# Shaping a minibinder against a ribonuclease A-domain protein

The target is a ribonuclease A-domain-containing protein from Protacanthopterygii.

Target sequence: MKHFGVFPLVISLLLGSQGIKGYSNNEPCQKSRCNNCHNQFLHKHVRPGTPTTTDRNAWEKYLRENNDCKRPTQSFLNPNDRERVDAVCSSSGGKTYKGNLCISRSPFKFLTVRSDPGTCGVSSVREETKHLILACEALENRCVPVHFEGNREGSNTRPYFFGSG

Starting binder sequence: DDDSEDSPDGVSFSALRFRLQRRLRARQEALAEAIASGSADELDDALAFFANEDFQEDLRIFRRRLQ

Backbone model:
Amino acid sequence: MKHFGVFPLVISLLLGSQGIKGYSNNEPCQKSRCNNCHNQFLHKHVRPGTPTTTDRNAWEKYLRENNDCKRPTQSFLNPNDRERVDAVCSSSGGKTYKGNLCISRSPFKFLTVRSDPGTCGVSSVREETKHLILACEALENRCVPVHFEGNREGSNTRPYFFGSG
Amino acid sequence: DDDSEDSPDGVSFSALRFRLQRRLRARQEALAEAIASGSADELDDALAFFANEDFQEDLRIFRRRLQ
Repeated sequence: MKHFGVFPLVISLLLGSQGIKGYSNNEPCQKSRCNNCHNQFLHKHVRPGTPTTTDRNAWEKYLRENNDCKRPTQSFLNPNDRERVDAVCSSSGGKTYKGNLCISRSPFKFLTVRSDPGTCGVSSVREETKHLILACEALENRCVPVHFEGNREGSNTRPYFFGSG
Repeated sequence: DDDSEDSPDGVSFSALRFRLQRRLRARQEALAEAIASGSADELDDALAFFANEDFQEDLRIFRRRLQ
């Protein structure tokens, strides 16, 4: 039987948690609680050695050989864009969007791969050119992307204009 | 026992929950703004945040840690 003396313990946990939850972070670039999350983000989304085309068979072979189809939708950026991607969390490459999110000032070209987690069959590979929306946290005194949150055709609402070349 | 694929390196359960709560708050803010604006495009974008590939993966990882 847990005696009712747990009230002091519960109060202590709540007070301690509230102090830690003083990190209630609705802004970019606050201290990360995950030392490896930037590397995980890069592995998921800025990975070298992937196919570079929309060929479904090439992607299917790649995902099967790497046992990498558990995620039914995956977006793959060009690894040559790594510095531009990291800069989305700085004023040079991005701007504050919502909460701890930044949106990129310029669009990125990337591939969106859809697959079946059970079979690793690839149903589509689409090339997209869109602004990135990334979660930004501070790791080792640098503000870096830690999570891919979304994308948009423009950094603002529509209509959007291109092609004046 | 099955901590292979996306096992967070040194990530505690409380740290994982904290990250999920932050990401949920961002989605709630986007949805509230979309509702207030009355824009169908903004509503679609806000709903897509919930379907986001990394957010759904985070939820699957969190669910596995509960089991």

All structures and effects on binding here are computed predictions, plausible perhaps, but never measured.

## The binder's helices and loops

What does R23Q, in helix 1 of the starting binder, do?

Result: It is predicted to improve binding, and this candidate becomes the current lead. Arg23 forms a salt bridge with target Glu149 and a hydrogen bond with target His147. Gln23 hydrogen-bonds to both, while binder Arg19 settles against His147. A shorter, neutral amide seems to serve this polar spot without needing a charge.

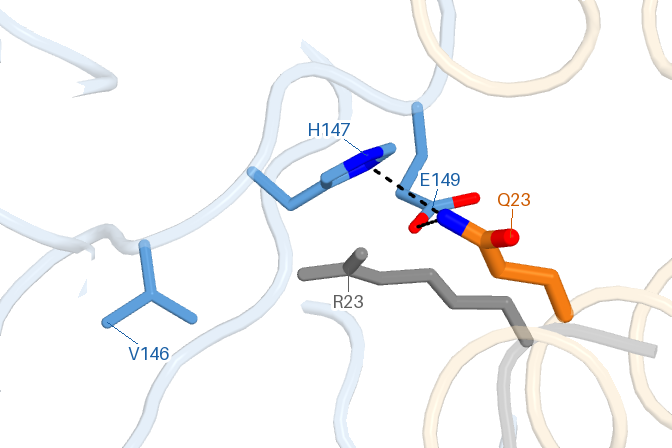
R23Q beside target His147 and Glu149, with the old side chain gray, the new one orange and target residues blue. Only one of the repeated predictions is pictured each time, with dashes for its possible hydrogen bonds; the text goes by what most predictions agree on, which may be fewer bonds.

How does F49M+N52S, in helix 2 and the following loop, fare?

Result: The pair is computed to be about neutral, so the lead stays. Phe49 lies against target Tyr97, Leu101 and Glu149, whereas Met49 keeps only Tyr97. Ser52 preserves Asn52's hydrogen bond to the Glu149 backbone, and binder Arg25 gains contact with target Tyr23. Gains and losses may cancel.

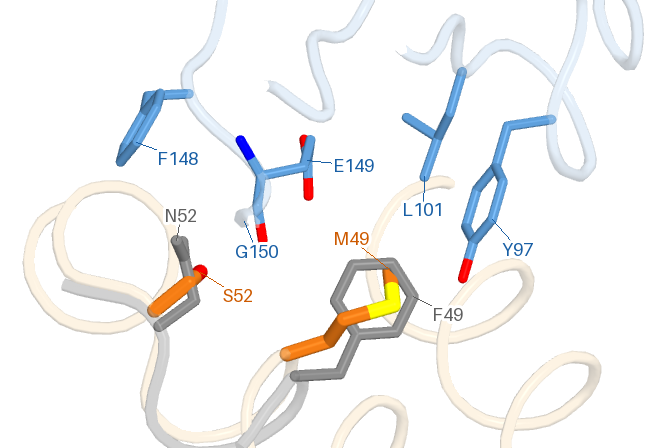
F49M+N52S with target Tyr97, Leu101 and Glu149.

What comes of G10S+E53D, in the opening loop and helix 3?

Result: This candidate is predicted to destabilize the complex severely and cannot be placed reliably on the target. Gly10 only grazes the surface, but Glu53 fits among target His45, Thr73, Gln74 and Phe148, pairs with Arg71 and hydrogen-bonds to Ser75. Aspartate may be too short for that network, though the two substitutions are not separated.

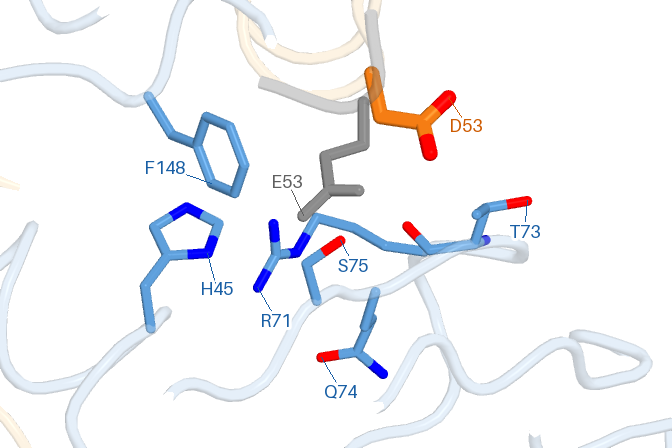
E53D with target His45, Arg71, Ser75 and Phe148.

What is the effect of R19P in helix 1?

Result: It is expected to hurt greatly. Arg19 rests on target His147 in the lead, and with proline no dependable binding arrangement emerges. Proline lacks the backbone hydrogen that a helix uses for bonding, so it probably distorts helix 1 as well as removing a contact.

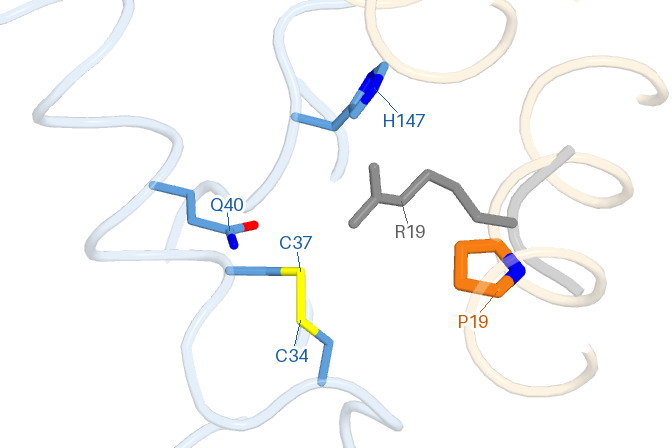
R19P laid onto the earlier design's pose, near target Cys34, Cys37, Gln40 and His147.

How does the loop substitution N52S do alone?

Result: It is computed to be unfavorable. Ser52 hydrogen-bonds to target Glu149, but no longer to its backbone as Asn52 does. The binder shifts, its Glu29 reaching the backbone of target Gly99 while its Phe49 leaves Glu149. Since F49M+N52S is neutral, serine's effect apparently depends on position 49.

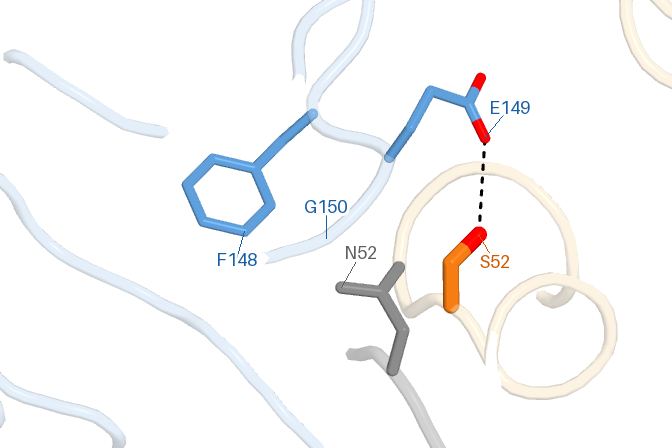
N52S beside target Phe148, Glu149 and Gly150.

What happens with F18Q+F49Y, in helices 1 and 2?

Result: The pair is predicted to impair binding sharply, leaving the binder's position uncertain. In the lead, Phe18 contacts target Asn25 and Arg33, and Phe49 meets Tyr97, Leu101 and Glu149. Both replacements add polarity where a plain ring sat, which may disturb packing, but either could be responsible.

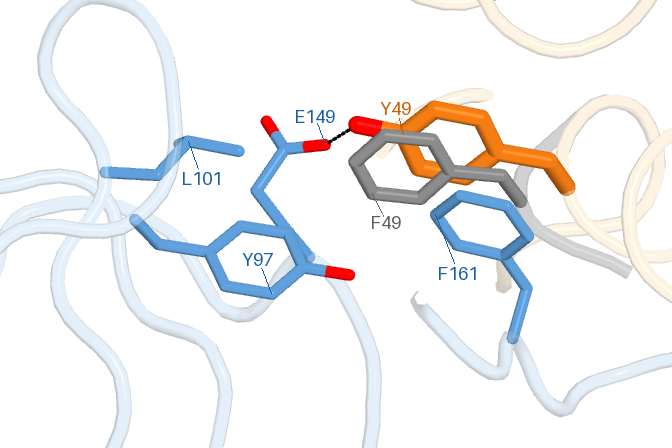
F49Y with target Tyr97, Leu101, Glu149 and Phe161.

What does E53Q change in helix 3?

Result: It is expected to hurt. Gln53 keeps the hydrogen bonds to target Ser75 but loses the salt bridge with Arg71 and the contact with His45. Binder Phe49 also parts from target Glu149. Glutamine nearly matches glutamate in size, which suggests that the negative charge matters in this lead.

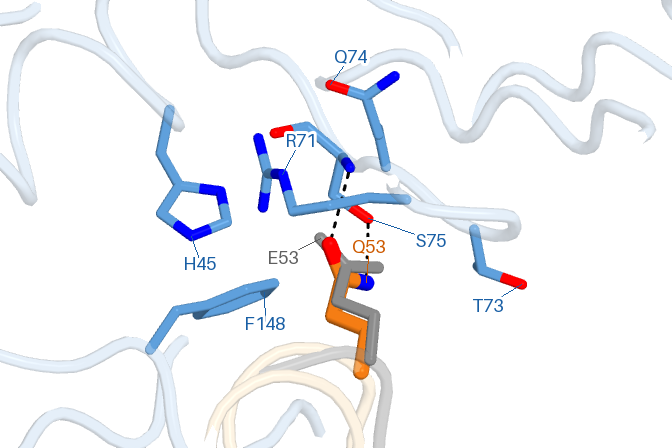
E53Q with target His45, Arg71 and Ser75.

## Helix 2, the loops and the interface rim

How does D45F, in helix 2, compare with the current lead?

Result: It is predicted to stabilize the complex and is carried forward alongside R23Q. Asp45 offers only a salt bridge to target Arg152, while Phe45 nestles against Tyr97, Ile133 and Arg152. Covering this largely nonpolar patch is probably worth more than a charge pair that competes with water.

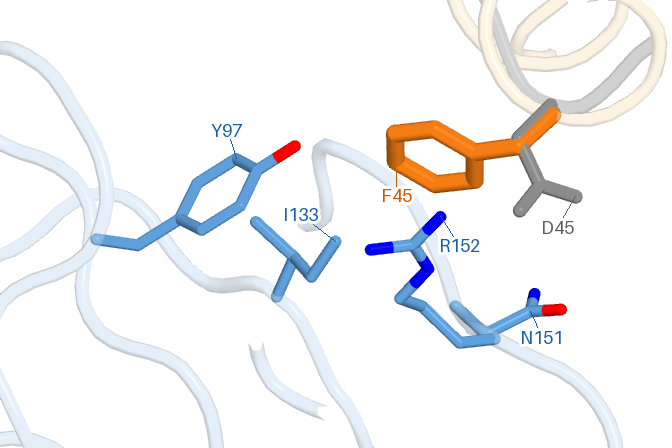
D45F with target Tyr97, Ile133 and Arg152.

What about F49K+N52W, in helix 2 and the next loop?

Result: The combination is computed to be highly unfavorable, with no trustworthy placement. In the lead, Phe49 touches target Tyr97, Leu101 and Glu149, and Asn52 bonds to the backbone of Phe148 and Glu149. A charge beside nonpolar residues, a bulky ring in the loop, or both may be at fault.

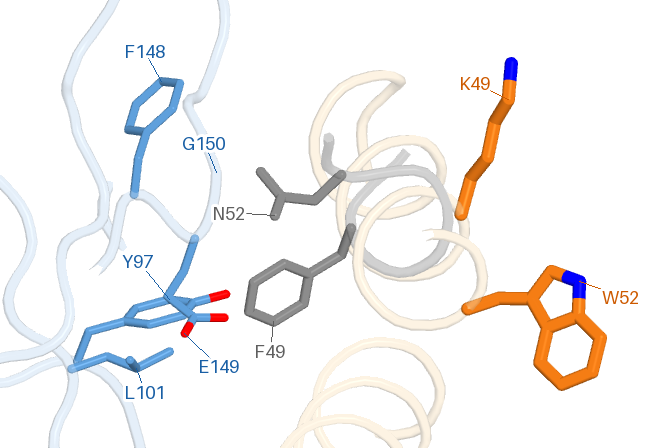
F49K+N52W laid onto the earlier design's pose, near target Tyr97, Leu101, Phe148 and Glu149.

Where does G10D+F45D, in the opening loop and helix 2, leave the design?

Result: It is predicted to destabilize the complex strongly. Asp45 regains its salt bridge with target Arg152 but gives up the ring's packing, and binder Arg27 and Phe49 lose contacts with the target's Glu149 backbone and Leu101, respectively. Asp10 merely brushes target Gln40. Undoing D45F likely explains much of the loss, though G10D may add to it.

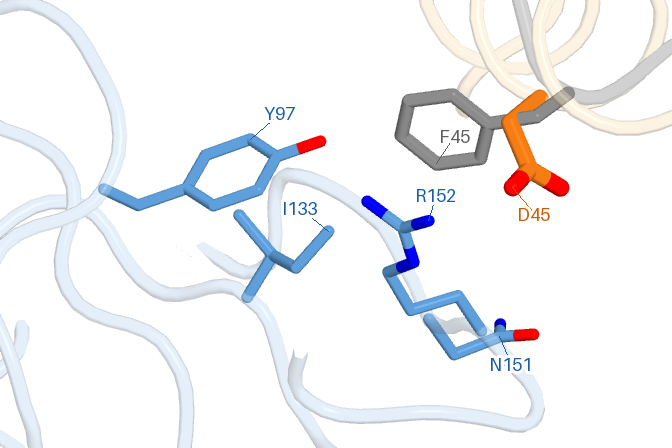
F45D with target Tyr97, Ile133 and Arg152.

What does G10Q+R25S do in the opening loop and helix 1?

Result: Predicted binding is essentially unchanged, and the lead is retained. Position 10 makes no lasting contact either way. Ser25 drops Arg25's hydrogen bond to target Asn26, while a shift brings binder Glu29 against target Lys98. The lost bond appears dispensable or compensated.

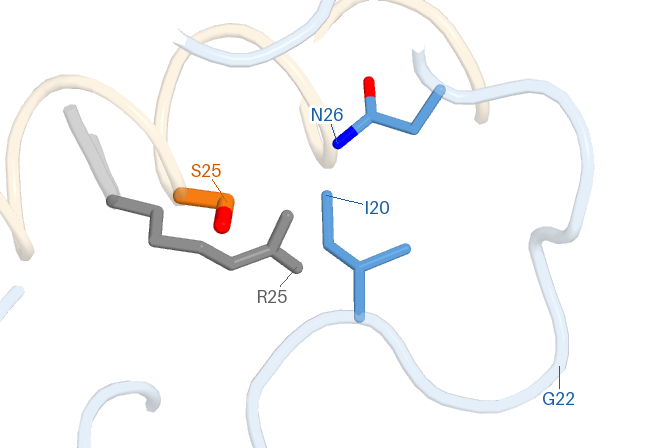
R25S near target Ile20, Gly22 and Asn26.

How does N52M, in the loop after helix 2, fare?

Result: It is expected to hurt badly, and the modelled complex becomes unreliable. Methionine's side chain cannot reproduce Asn52's hydrogen bonds to the backbone of target Phe148 and Glu149. In this lead, apparently nothing makes up for them.

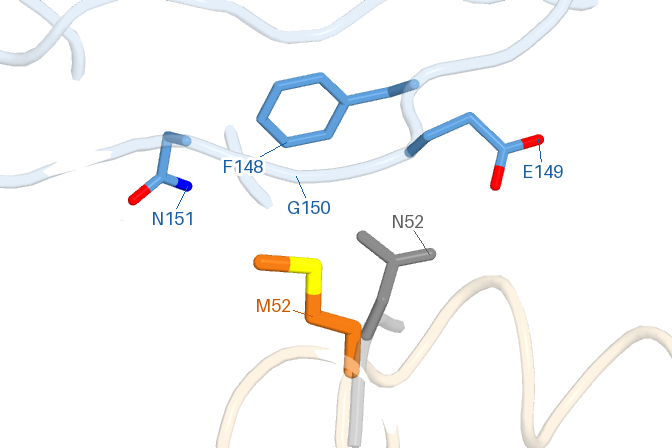
N52M laid onto the earlier design's pose, beside target Phe148, Glu149 and Gly150.

## Helix 1 and the turn after helix 2

What follows from F18Q+E29T in helix 1?

Result: This candidate is predicted to impair binding. Phe18's packing against target Asn25 and Arg33 gives way to hydrogen bonds from binder Gln18 and Ser14 to Arg33, and the binder moves. Position 29 hardly reaches target Lys98 before or after. Losing the ring is the likelier cause, although it is not isolated.

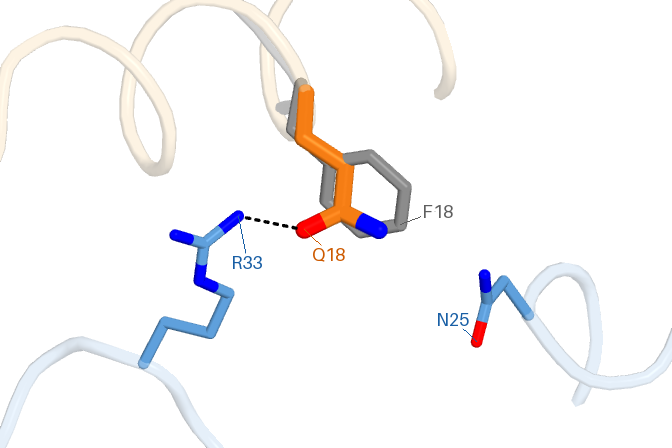
F18Q beside target Asn25 and Arg33.

What is the effect of R22W, also in helix 1?

Result: It is computed to be very unfavorable. Arg22 leans on target Asn100 and forms a salt bridge with Glu137. Trp22 touches Gly99 and hydrogen-bonds to Asn100, but the bridge is gone, and the shifted binder's Phe49 leaves target Tyr97. This site seems to prefer a flexible, positive side chain.

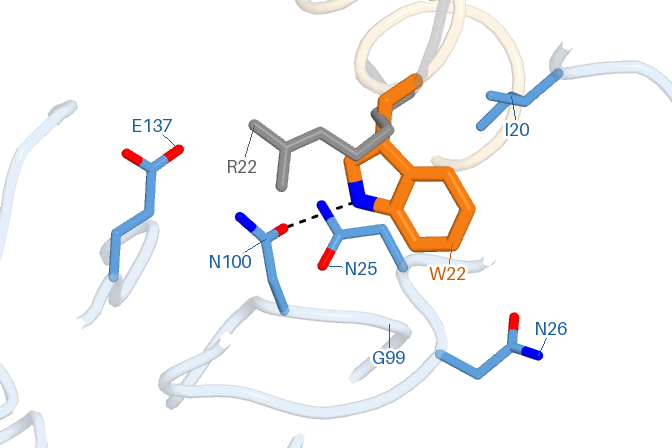
R22W with target Gly99, Asn100 and Glu137.

How does A26I+A30I, further along helix 1, turn out?

Result: The pair is expected to help, and both substitutions join the lead. Ala26 scarcely reaches the target, whereas Ile26 presses against its Lys98, Gly99 and Leu101. Ile30 keeps Ala30's contact with Lys98. Binder Phe49 trades target Tyr97 for Ile133, and binder Gln23 and Arg27 lose some contact with target Glu149. Fuller nonpolar packing plausibly outweighs those losses, though neither isoleucine is tested alone.

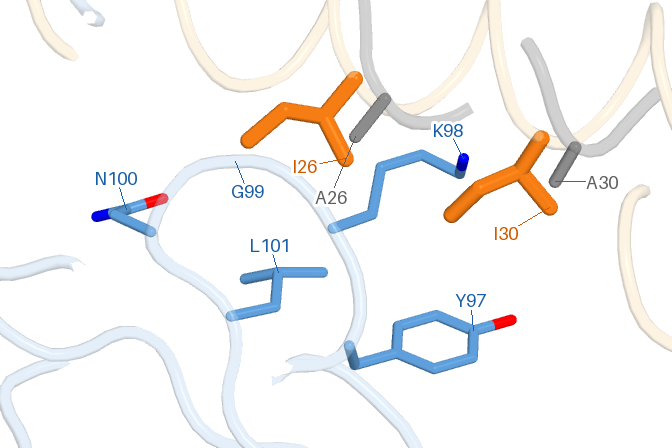
A26I+A30I with target Lys98, Gly99 and Leu101.

What happens with F49L+N52M, in helix 2 and the adjoining loop?

Result: It is predicted to improve binding and becomes the current lead. Leu49 largely gives up Phe49's contacts with target Ile133 and Glu149. Met52 replaces Asn52's backbone hydrogen bonds with packing along target Phe148, Glu149 and Gly150. As the binder shifts, its Gln23 and Arg27 recover their Glu149 contacts, and its Glu53 gains target Phe148 but loses the Arg71 salt bridge.

N52M alone is strongly unfavorable in the earlier lead, so context matters. The smaller Leu49 may let methionine settle in, though Ile26 and Ile30 could also contribute.

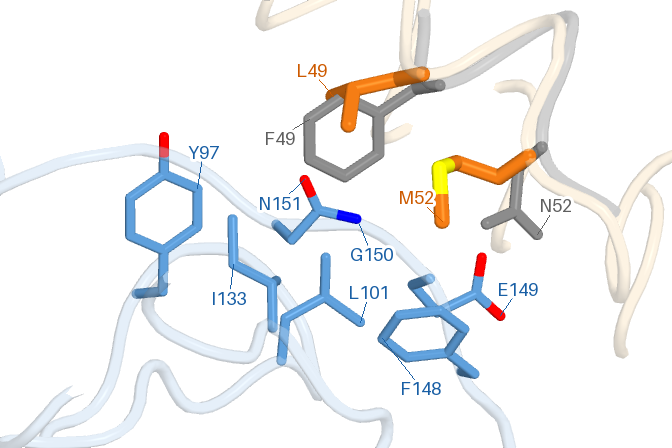
F49L+N52M with target Ile133, Phe148, Glu149 and Gly150.

What does R27K+E29A do in helix 1?

Result: It is computed to make little difference and is not kept. Lys27 retains the salt bridge with target Glu149 but lacks Arg27's hydrogen bond to its backbone. Ala29 loses most of Glu29's contact with target Lys98. Neither lost interaction seems essential.

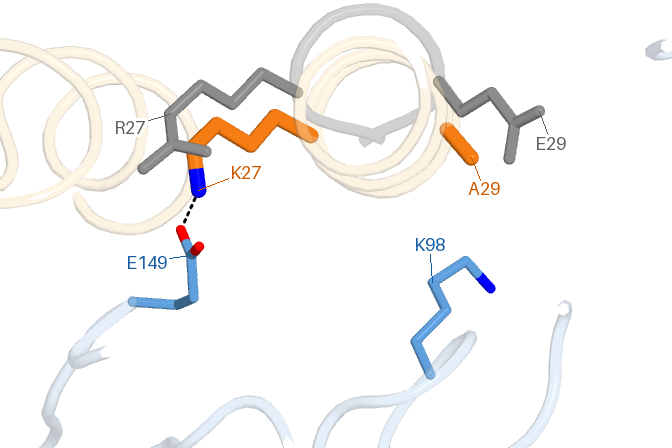
R27K+E29A with target Lys98 and Glu149.

## The interface as a whole

The best design carries R23Q+A26I+A30I+D45F+F49L+N52M and is predicted to bind far better than the start.

Its sequence: DDDSEDSPDGVSFSALRFRLQRQLRIRQEILAEAIASGSADELDFALALFAMEDFQEDLRIFRRRLQ

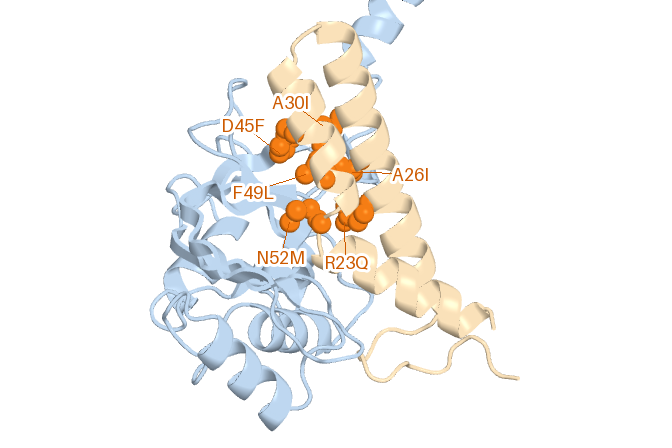
The whole final complex, with the target pale blue, the binder pale orange and side chains that differ from the start as orange spheres.

The predictions favor nonpolar bulk at two patches: binder Phe45 against target Tyr97, Ile133 and Arg152, and the Ile26 and Ile30 pair around target Lys98 and Leu101. They also favor specific polar partners in helix 1, with Arg22 facing target Glu137 and a neutral Gln23 near target Glu149. Either arginine or lysine appears workable at position 27, and Phe18 seems worth keeping against target Arg33.

In helix 3, the predictions prefer glutamate at position 53, bonded to target Ser75. Binder Asp54, Glu57 and Asp58 extend this acidic face toward target Lys44, His45, Arg71 and His147, although they are never varied. Positions 49 and 52 are best chosen together, with leucine and methionine the favored pair once the isoleucines are present.

The predictions argue against proline at position 19, tryptophan at 22, aspartate at 45, glutamine at 53, and replacing Asn52 without regard to its neighbors.